Fitting a helical minibinder to a LytTR domain

The strands of a beta sheet pose an awkward chemical problem: greasy side chains lie among charged ones and exposed backbone groups, so a binder must cover the former without stranding the latter. Here the sheet belongs to a LytTR family DNA-binding domain-containing protein from Burkholderiales.

The target sequence: MPAHLVIADRDQTHVVRCADIEWLEAADNYVNIHLPGRSLLMRRTLAALLKDLGPAMVRTHRGAAVALGAVVAVRARAKGDATVILRSGAEVPCSRQHRAALIQSLQS

The starting binder, 83 residues long: SREEVARLAERVRELVRERGLSERSQRNARRLYELMREGEDQESFGEAFHLMRQLYWAADDRDDEELRELLEEFKRAFIRFIQ

Predicted structure:
């Protein structure tokens, strides 16, 4: 697992500590990386980025993943889905297909 | 183009209001429009991406196919714009 991610921007390169990543949201080949107080958009698939980041990040939805250390609660929703509440106050969707694995990861 | 993403963001804002989505969704749509008019940096693009996703979730909760389709159109234009 890398200690940092490197994200190119127009005239600078952002260096992100992987330990600072709170959660990820994604569509197509873009992932928005949520950090304390800001976010950065990176051209990657969610699957590829999660493979690089390893087990500290857990997928909660087709388009979302959370850092286990950031989770403070999991609130039930309709039809078996859930909302993950993070220390920052962010609310992240969790589909029913991913809920059991999320809970298991939190218990480890 | 900026003109295309701003036009689509305006259409999103109008439809969100017409459908009577929550005050949060209406604020999100207004902010998205502002960002598409003026934002130039990675933080602005990250914020716009997040607002688009929040609006999509709101549309999905309402099972609003027209709004979902508009947001998909906006997404395609947004991705072309930030490349």
């Amino acid at each position: 697992m890398p200690a940092h991610l490197v994200i190119a921007d127009r005239d600078q390169t952002h260096v992100v500590r992987c330990a600072d990543i709170e959660w990820l949201e994604a569509a197509d080949n873009y992932v928005n990386i949520h950090l304390p107080g800001r976010s950065l958009l990176m051209r990657r698939t969610l699957a590829a980025l999660l493979k690089d980041l390893g087990p500290a990040m857990v997928r909660t939805h087709r388009g979302a993943a959370v850092a286990l250390g950031a989770v403070v609660a999991v609130r039930a929703r309709a039809k078996g889905d859930a909302t993950v509440i993070l220390r920052s106050g962010a609310e992240v969707p969790c589909s029913r297909q991913h809920r059991a694995a999320l809970i298991q990861s939190l218990q480890s | 183009s900026r003109e295309e993403v701003a036009r689509l963001a305006e259409r999103v804002r109008e439809l969100v209001r017409e459908r009577g989505l929550s005050e949060r969704s209406q604020r999100n749509a207004r902010r998205l429009y502002e960002l598409m008019r003026e934002g130039e940096d990675q933080e602005s693009f990250g914020e716009a991406f997040h607002l688009m996703r929040q609006l999509y979730w709101a549309a999905d909760d309402r099972d609003d196919e027209e709004l979902r389709e508009l947001l998909e159109e906006f997404k395609r234009a947004f991705i072309r714009f930030i490349q």

All structures and outcomes below are computed predictions, unverified by measurement. At the start, the binder's third helix lies across the target's strands, while its fourth meets target Asp28 and Tyr30. Every change is to the binder, and each mutant is built on and compared with the baseline, the best design so far.

1. The change p.Gln42Asn shortens a third-helix amide that rests against target Asp9 and Leu40 and hydrogen-bonds to the backbone of Leu41. Once it is made, the binder is predicted to grip more tightly than the starting design. Asn42 keeps those contacts and also packs against Leu41, while binder Arg53 gains bonds to target Glu25 and the Ala26 backbone. The shorter side chain may let the helix sit closer. This becomes the baseline.

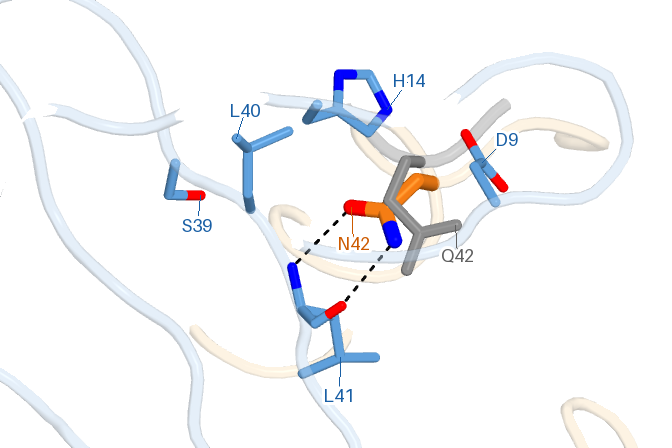
The p.Gln42Asn site, with the old side chain gray, the new one orange, and target residues, including Asp9, Leu40 and Leu41, blue. In every panel, a dashed line is a polar contact in that particular model; the text counts only contacts that most of the models share.

2. Next, p.Phe49Tyr and p.Ile82Trp enlarge two hydrophobic residues. Phe49 nestles among target Glu25, Ala26, Ala27, Asn32 and Leu41, and Ile82 leans on target Tyr30. Carrying both, the binder is impaired in predicted binding. Tyr49 retains only Ala27, and although Trp82 adds Leu41, binder Ile79 and Gln83 lose Tyr30. The hydroxyl may not fit, or the tryptophan may crowd its neighbors. Neither is kept.

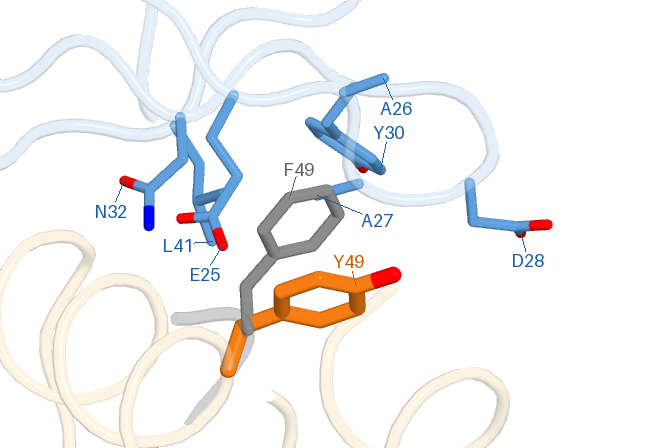
The p.Phe49Tyr change beside target Glu25, Ala26, Ala27, Asn32 and Leu41.

3. With p.Glu40Arg, the charge reverses on a loop residue that only grazes target Arg10. For this variant, computed affinity declines sharply. Arg40 finds no lasting partner. Repulsion from Arg10 is plausible, though the contacts alone do not explain so large a loss. Glu40 stays.

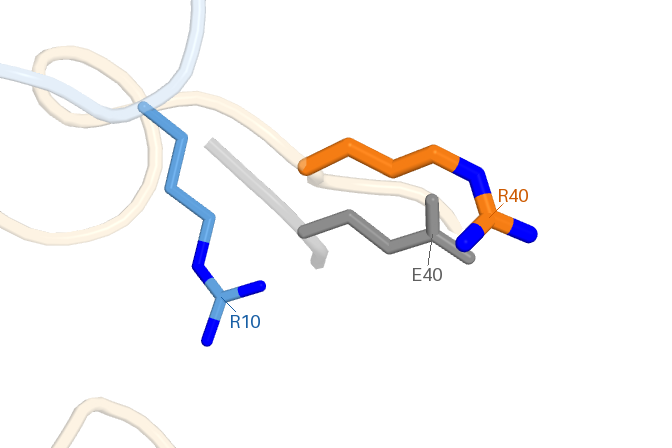
The p.Glu40Arg change and target Arg10.

4. The pair p.Arg53Lys and p.Trp57Phe trims the third helix. Arg53 forms a salt bridge with target Glu25 and hydrogen-bonds to the backbones of Ala26 and Gly63; Trp57 lies against target Arg77 and Pro93. Once both are made, the binder is expected to hold on more tightly than the baseline. Lys53 keeps only the Ala26 bond, and Phe57 packs on target His61 and Pro93. The smaller ring may fit better, but its effect is not isolated. Both carry forward.

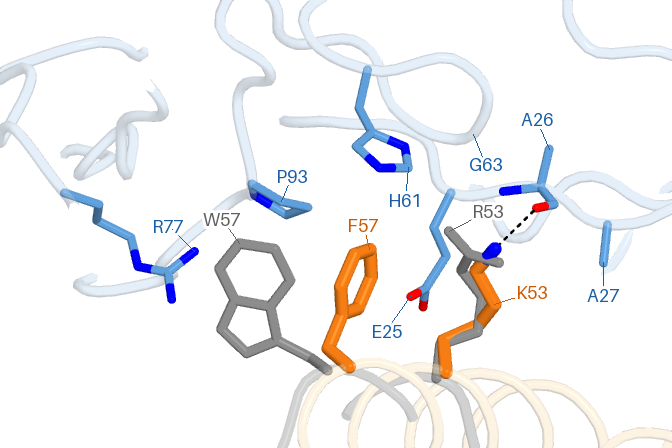
The p.Arg53Lys and p.Trp57Phe changes near target Glu25, Ala26, His61, Arg77 and Pro93.

5. In the fourth helix, p.Phe81His puts a polar ring in place of one that brushes target Arg10. Carrying it, the binder is essentially unchanged in modelled binding. His81 makes no steady contact, while the backbone of binder Glu40 picks up a hydrogen bond to Arg10. Position 81 seems peripheral, and the baseline stands.

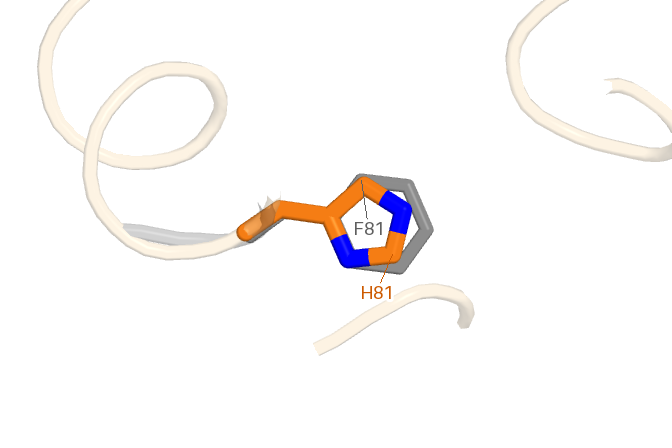
The p.Phe81His change, with no target residue close enough to draw.

6. Two third-helix positions become alanine in p.Gly46Ala and p.Leu51Ala. Gly46 hydrogen-bonds through its backbone to target Asn32, and Leu51 has no steady target contact. For this variant, predicted affinity improves. Ala46 preserves the bond and packs against target Ser39 and Leu40, while Ala51 stays clear. Binder Glu43, Lys53 and Lys75 also gain packing on target Leu40, Glu25 and Asp28, respectively. The new methyl at 46 plausibly fills a gap and steadies the helix, though position 51 may contribute. Both join the baseline.

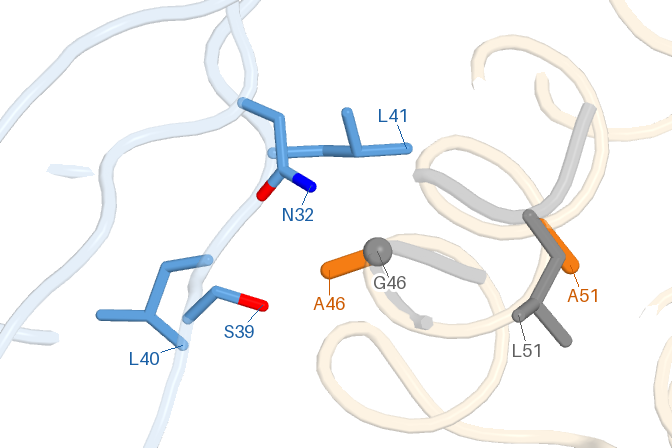
The p.Gly46Ala and p.Leu51Ala changes, with target Asn32, Ser39, Leu40 and Leu41.

7. At the far end of that helix, p.Asp61Pro removes an acid that now only skims target Arg77. Once it is made, the binder is predicted to grip about as tightly as the baseline. Pro61 has no stable partner, and binder Lys75 loses its packing on target Asp28. The fleeting charge pairing apparently adds little. The change is not adopted.

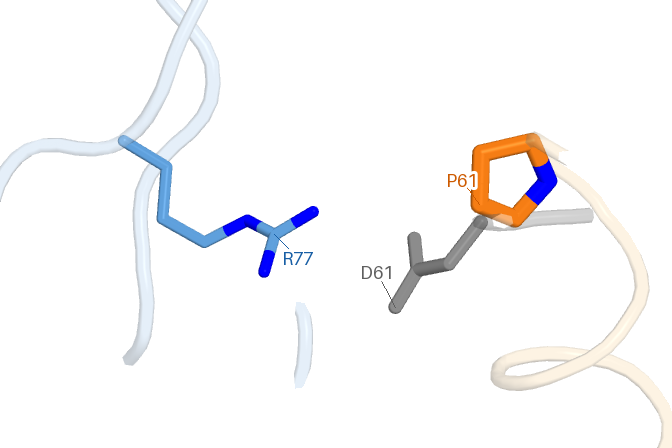
The p.Asp61Pro change and target Arg77.

8. The change p.Ala46Asn puts an amide where the methyl meets target Ser39 and Leu40, beside the backbone bond to Asn32. Carrying it, the binder is severely impaired in predicted binding. The model cannot place it on the target with confidence, so there are no new contacts to read. Most likely the space is too tight for asparagine. Ala46 remains.

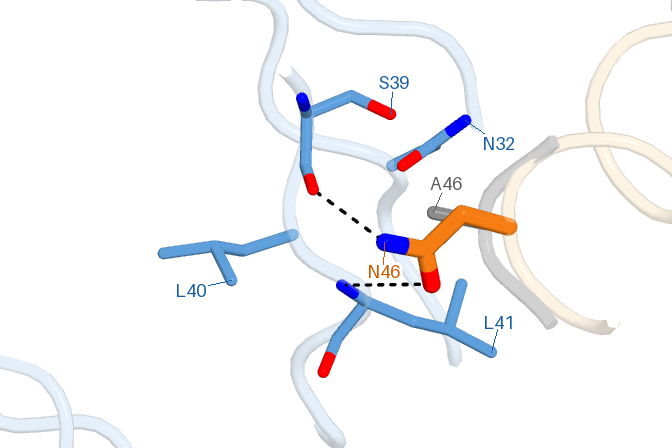
The p.Ala46Asn change among target Asn32, Ser39, Leu40 and Leu41.

9. Back in the loop, p.Glu40Thr neutralizes a residue with no persistent target contact in this baseline. For this variant, computed affinity holds steady. Thr40 also stays out of contact. The acid thus seems dispensable, suggesting that arginine's earlier penalty comes from its own charge or bulk. The baseline is retained.

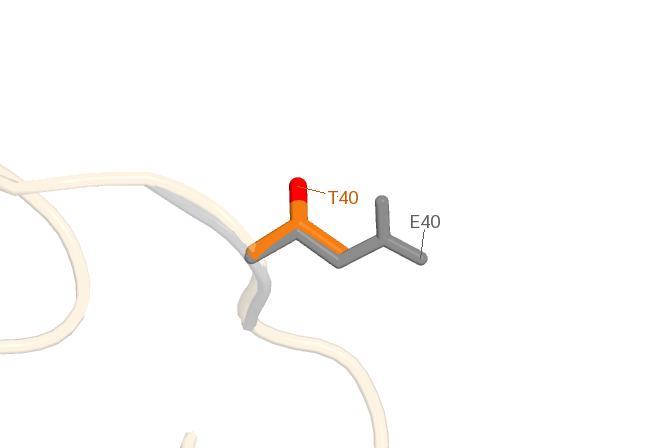
The p.Glu40Thr change, with no target residue within drawing range.

10. The changes p.Asn42Tyr and p.Ala46Ser each bring a hydroxyl. Asn42 packs on target Asp9, Leu40 and Leu41, and Ala46 on target Ser39 and Leu40. Once both are made, the binder is expected to grip more loosely than the baseline. Ser46 makes new hydrogen bonds to target Asn32 and Ser39, but binder positions 42, 43 and 46 all lose Leu40, and binder Glu43 loses its salt bridge to target Arg38. The added bonds probably cannot repay those losses, whichever change causes them. Both are dropped.

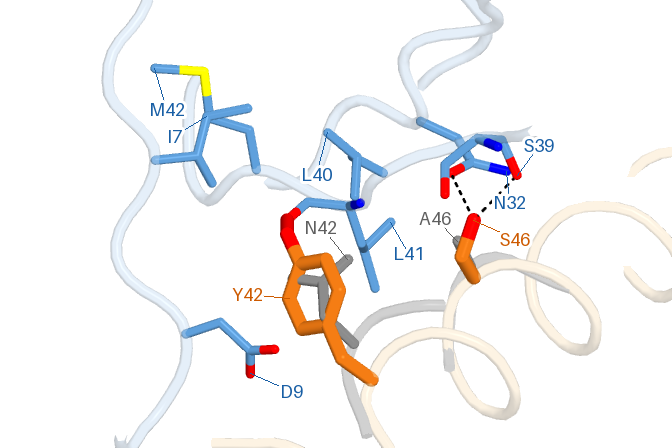
The p.Asn42Tyr and p.Ala46Ser changes near target Asp9, Asn32, Ser39, Leu40 and Leu41.

11. Here p.Lys53Arg accompanies p.Phe81Leu. Lys53 touches target Glu25 and bonds to the Ala26 backbone, while Phe81 has no steady partner. Carrying the pair, the binder is about unchanged in modelled binding. Arg53 recovers its bonds to target Glu25 and Gly63, Leu81's backbone bonds to target Arg10, and binder Gln83 leaves target Tyr30. Either base seems acceptable at 53, hinting that Phe57 drives the gain in mutant 4. Neither change is kept.

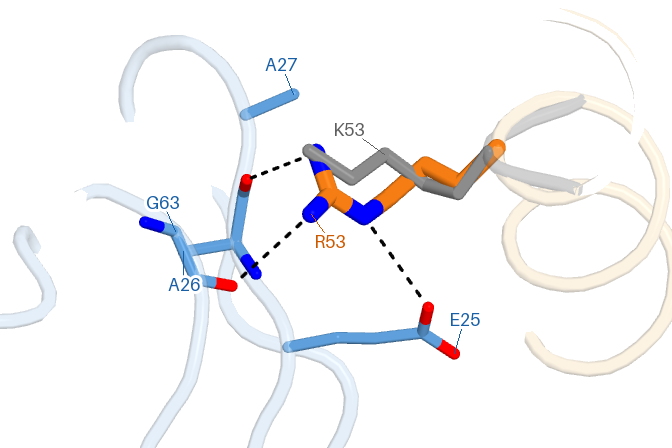
The p.Lys53Arg change with target Glu25, Ala26, Ala27 and Gly63.

12. With p.Phe45Tyr, a hydroxyl is added to a third-helix ring that lightly touches target Leu41. For this variant, predicted affinity holds steady. Tyr45 is just as marginal a contact, and binder Lys75 stops packing on target Asp28. The hydroxyl seems to have room but nothing to do, and Phe45 stays.

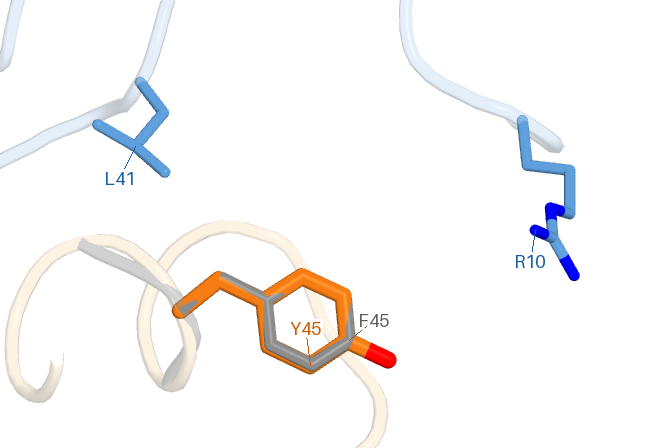
The p.Phe45Tyr change near target Arg10 and Leu41.

13. The pair p.Phe45His and p.Glu47Gln alters residues that merely brush target Leu41 and Ser39, respectively. Once both are made, the binder is predicted to hold about as firmly as the baseline. His45 still grazes Leu41, and Gln47 makes no lasting contact. A polar ring at 45 and a neutral residue at 47 appear tolerable, but neither is adopted.

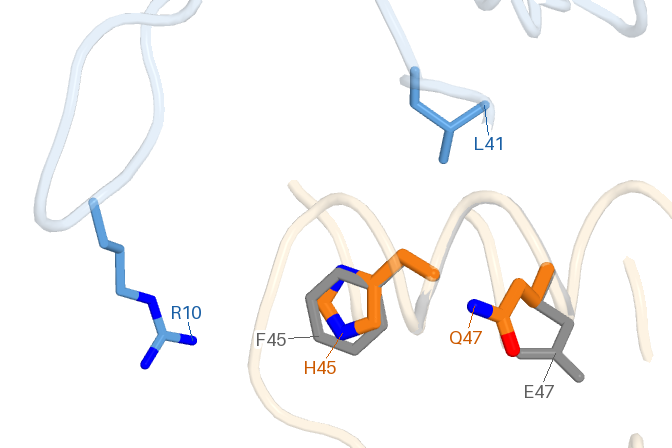
The p.Phe45His and p.Glu47Gln changes, with target Arg10 and Leu41.

14. Next come p.Glu43Gln and p.Phe45Ala. Glu43 forms a salt bridge with target Arg38 and packs on Leu40, while Phe45 skims target Leu41. Carrying both, the binder is heavily impaired in computed binding. Gln43 makes only glancing contacts, Ala45 still grazes Leu41, and binder Lys75 loses packing on target Asp28. The missing salt bridge is one suspect; another is the missing ring, which may support the binder's own fold. Both are discarded.

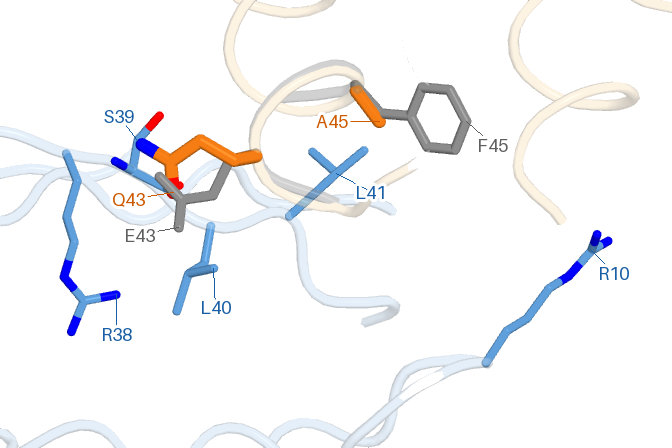
The p.Glu43Gln and p.Phe45Ala changes near target Arg38, Ser39, Leu40 and Leu41.

15. The changes p.Phe49Gln and p.Ile79Leu replace the ring cradled by target Glu25, Ala26, Ala27, Tyr30, Asn32 and Leu41, and a fourth-helix residue resting on Tyr30. For this variant, predicted affinity falls steeply. Gln49 hydrogen-bonds to Asn32 but gives up Glu25, Ala26 and Tyr30, whereas Leu79 keeps Tyr30 and adds target Asp28. Binder Phe57 also loses target His61 and Pro93. Removing the ring is the likelier cause, though it is not tested alone. The baseline stands.

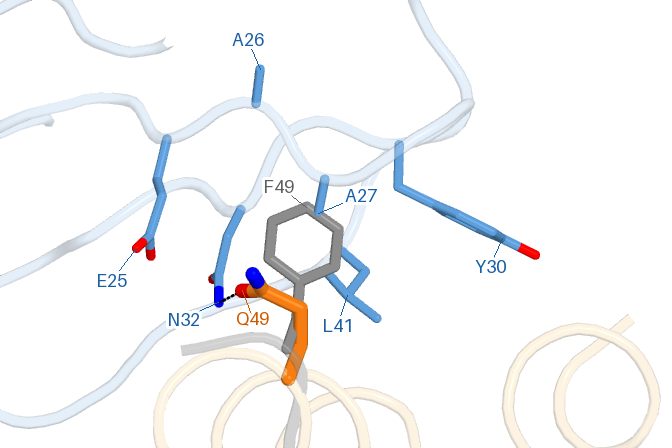
The p.Phe49Gln change amid target Glu25, Ala26, Ala27, Tyr30, Asn32 and Leu41.

16. The pair p.Glu47Gln and p.Ile82Leu alters one residue that grazes target Ser39 and another that packs on target Tyr30. Once both are made, the binder is expected to grip about as tightly as the baseline. Gln47 stays marginal, Leu82 keeps Tyr30 and reaches target Leu41, and binder Gln83 meets target Arg43. Leucine seems a fair stand-in for isoleucine, but neither change carries forward.

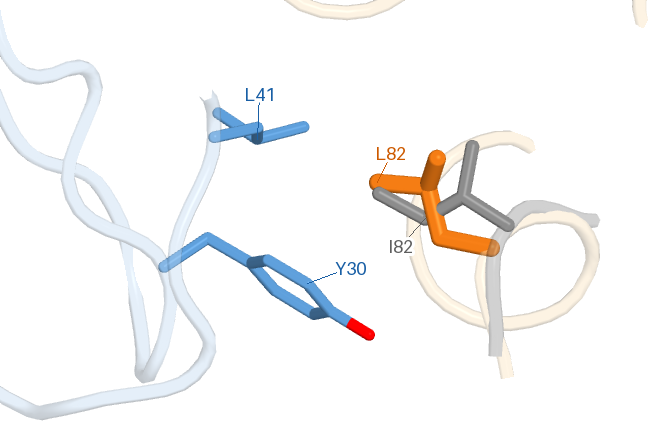
The p.Ile82Leu change with target Tyr30 and Leu41.

The best design overall is mutant 6, which combines p.Gln42Asn, p.Gly46Ala, p.Leu51Ala, p.Arg53Lys and p.Trp57Phe. It is predicted to bind far better than the start, with a confidently modelled interface.

Its sequence: SREEVARLAERVRELVRERGLSERSQRNARRLYELMREGEDNESFAEAFHAMKQLYFAADDRDDEELRELLEEFKRAFIRFIQ

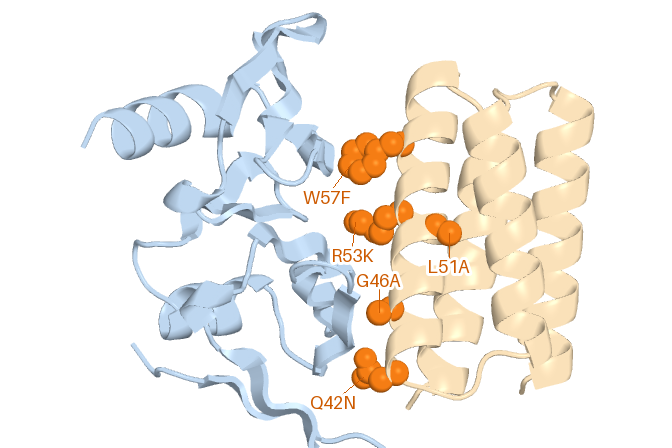
The final complex, with the target pale blue, the binder pale orange, and side chains that differ from the start as orange spheres.

For this target, the predictions favor a closely seated third helix. They prefer a short amide at binder position 42, bonded to the target's Leu41 backbone, and alanine at 46, against target Ser39 and Leu40. Phenylalanine suits 49, between target Ala27 and Leu41, and 57, against target His61 and Pro93. An acid at 43 pairs with target Arg38, and lysine or arginine at 53 reaches target Glu25 and Ala26. On the fourth helix, aliphatic residues at 79 and 82 cover target Tyr30. Binder His50, against target Trp23, Glu25 and His34, and binder Lys75, paired with target Asp28, belong to the interface but are never varied.

The same predictions argue against asparagine at binder position 46 and arginine at 40. With less certainty, since the evidence comes from paired changes, they discourage polar replacements for Phe49, bulky rings at 42 or 82, serine at 46, and losing the acid at 43 or the ring at 45. In these models, extra hydrogen bonds do not make up for lost packing.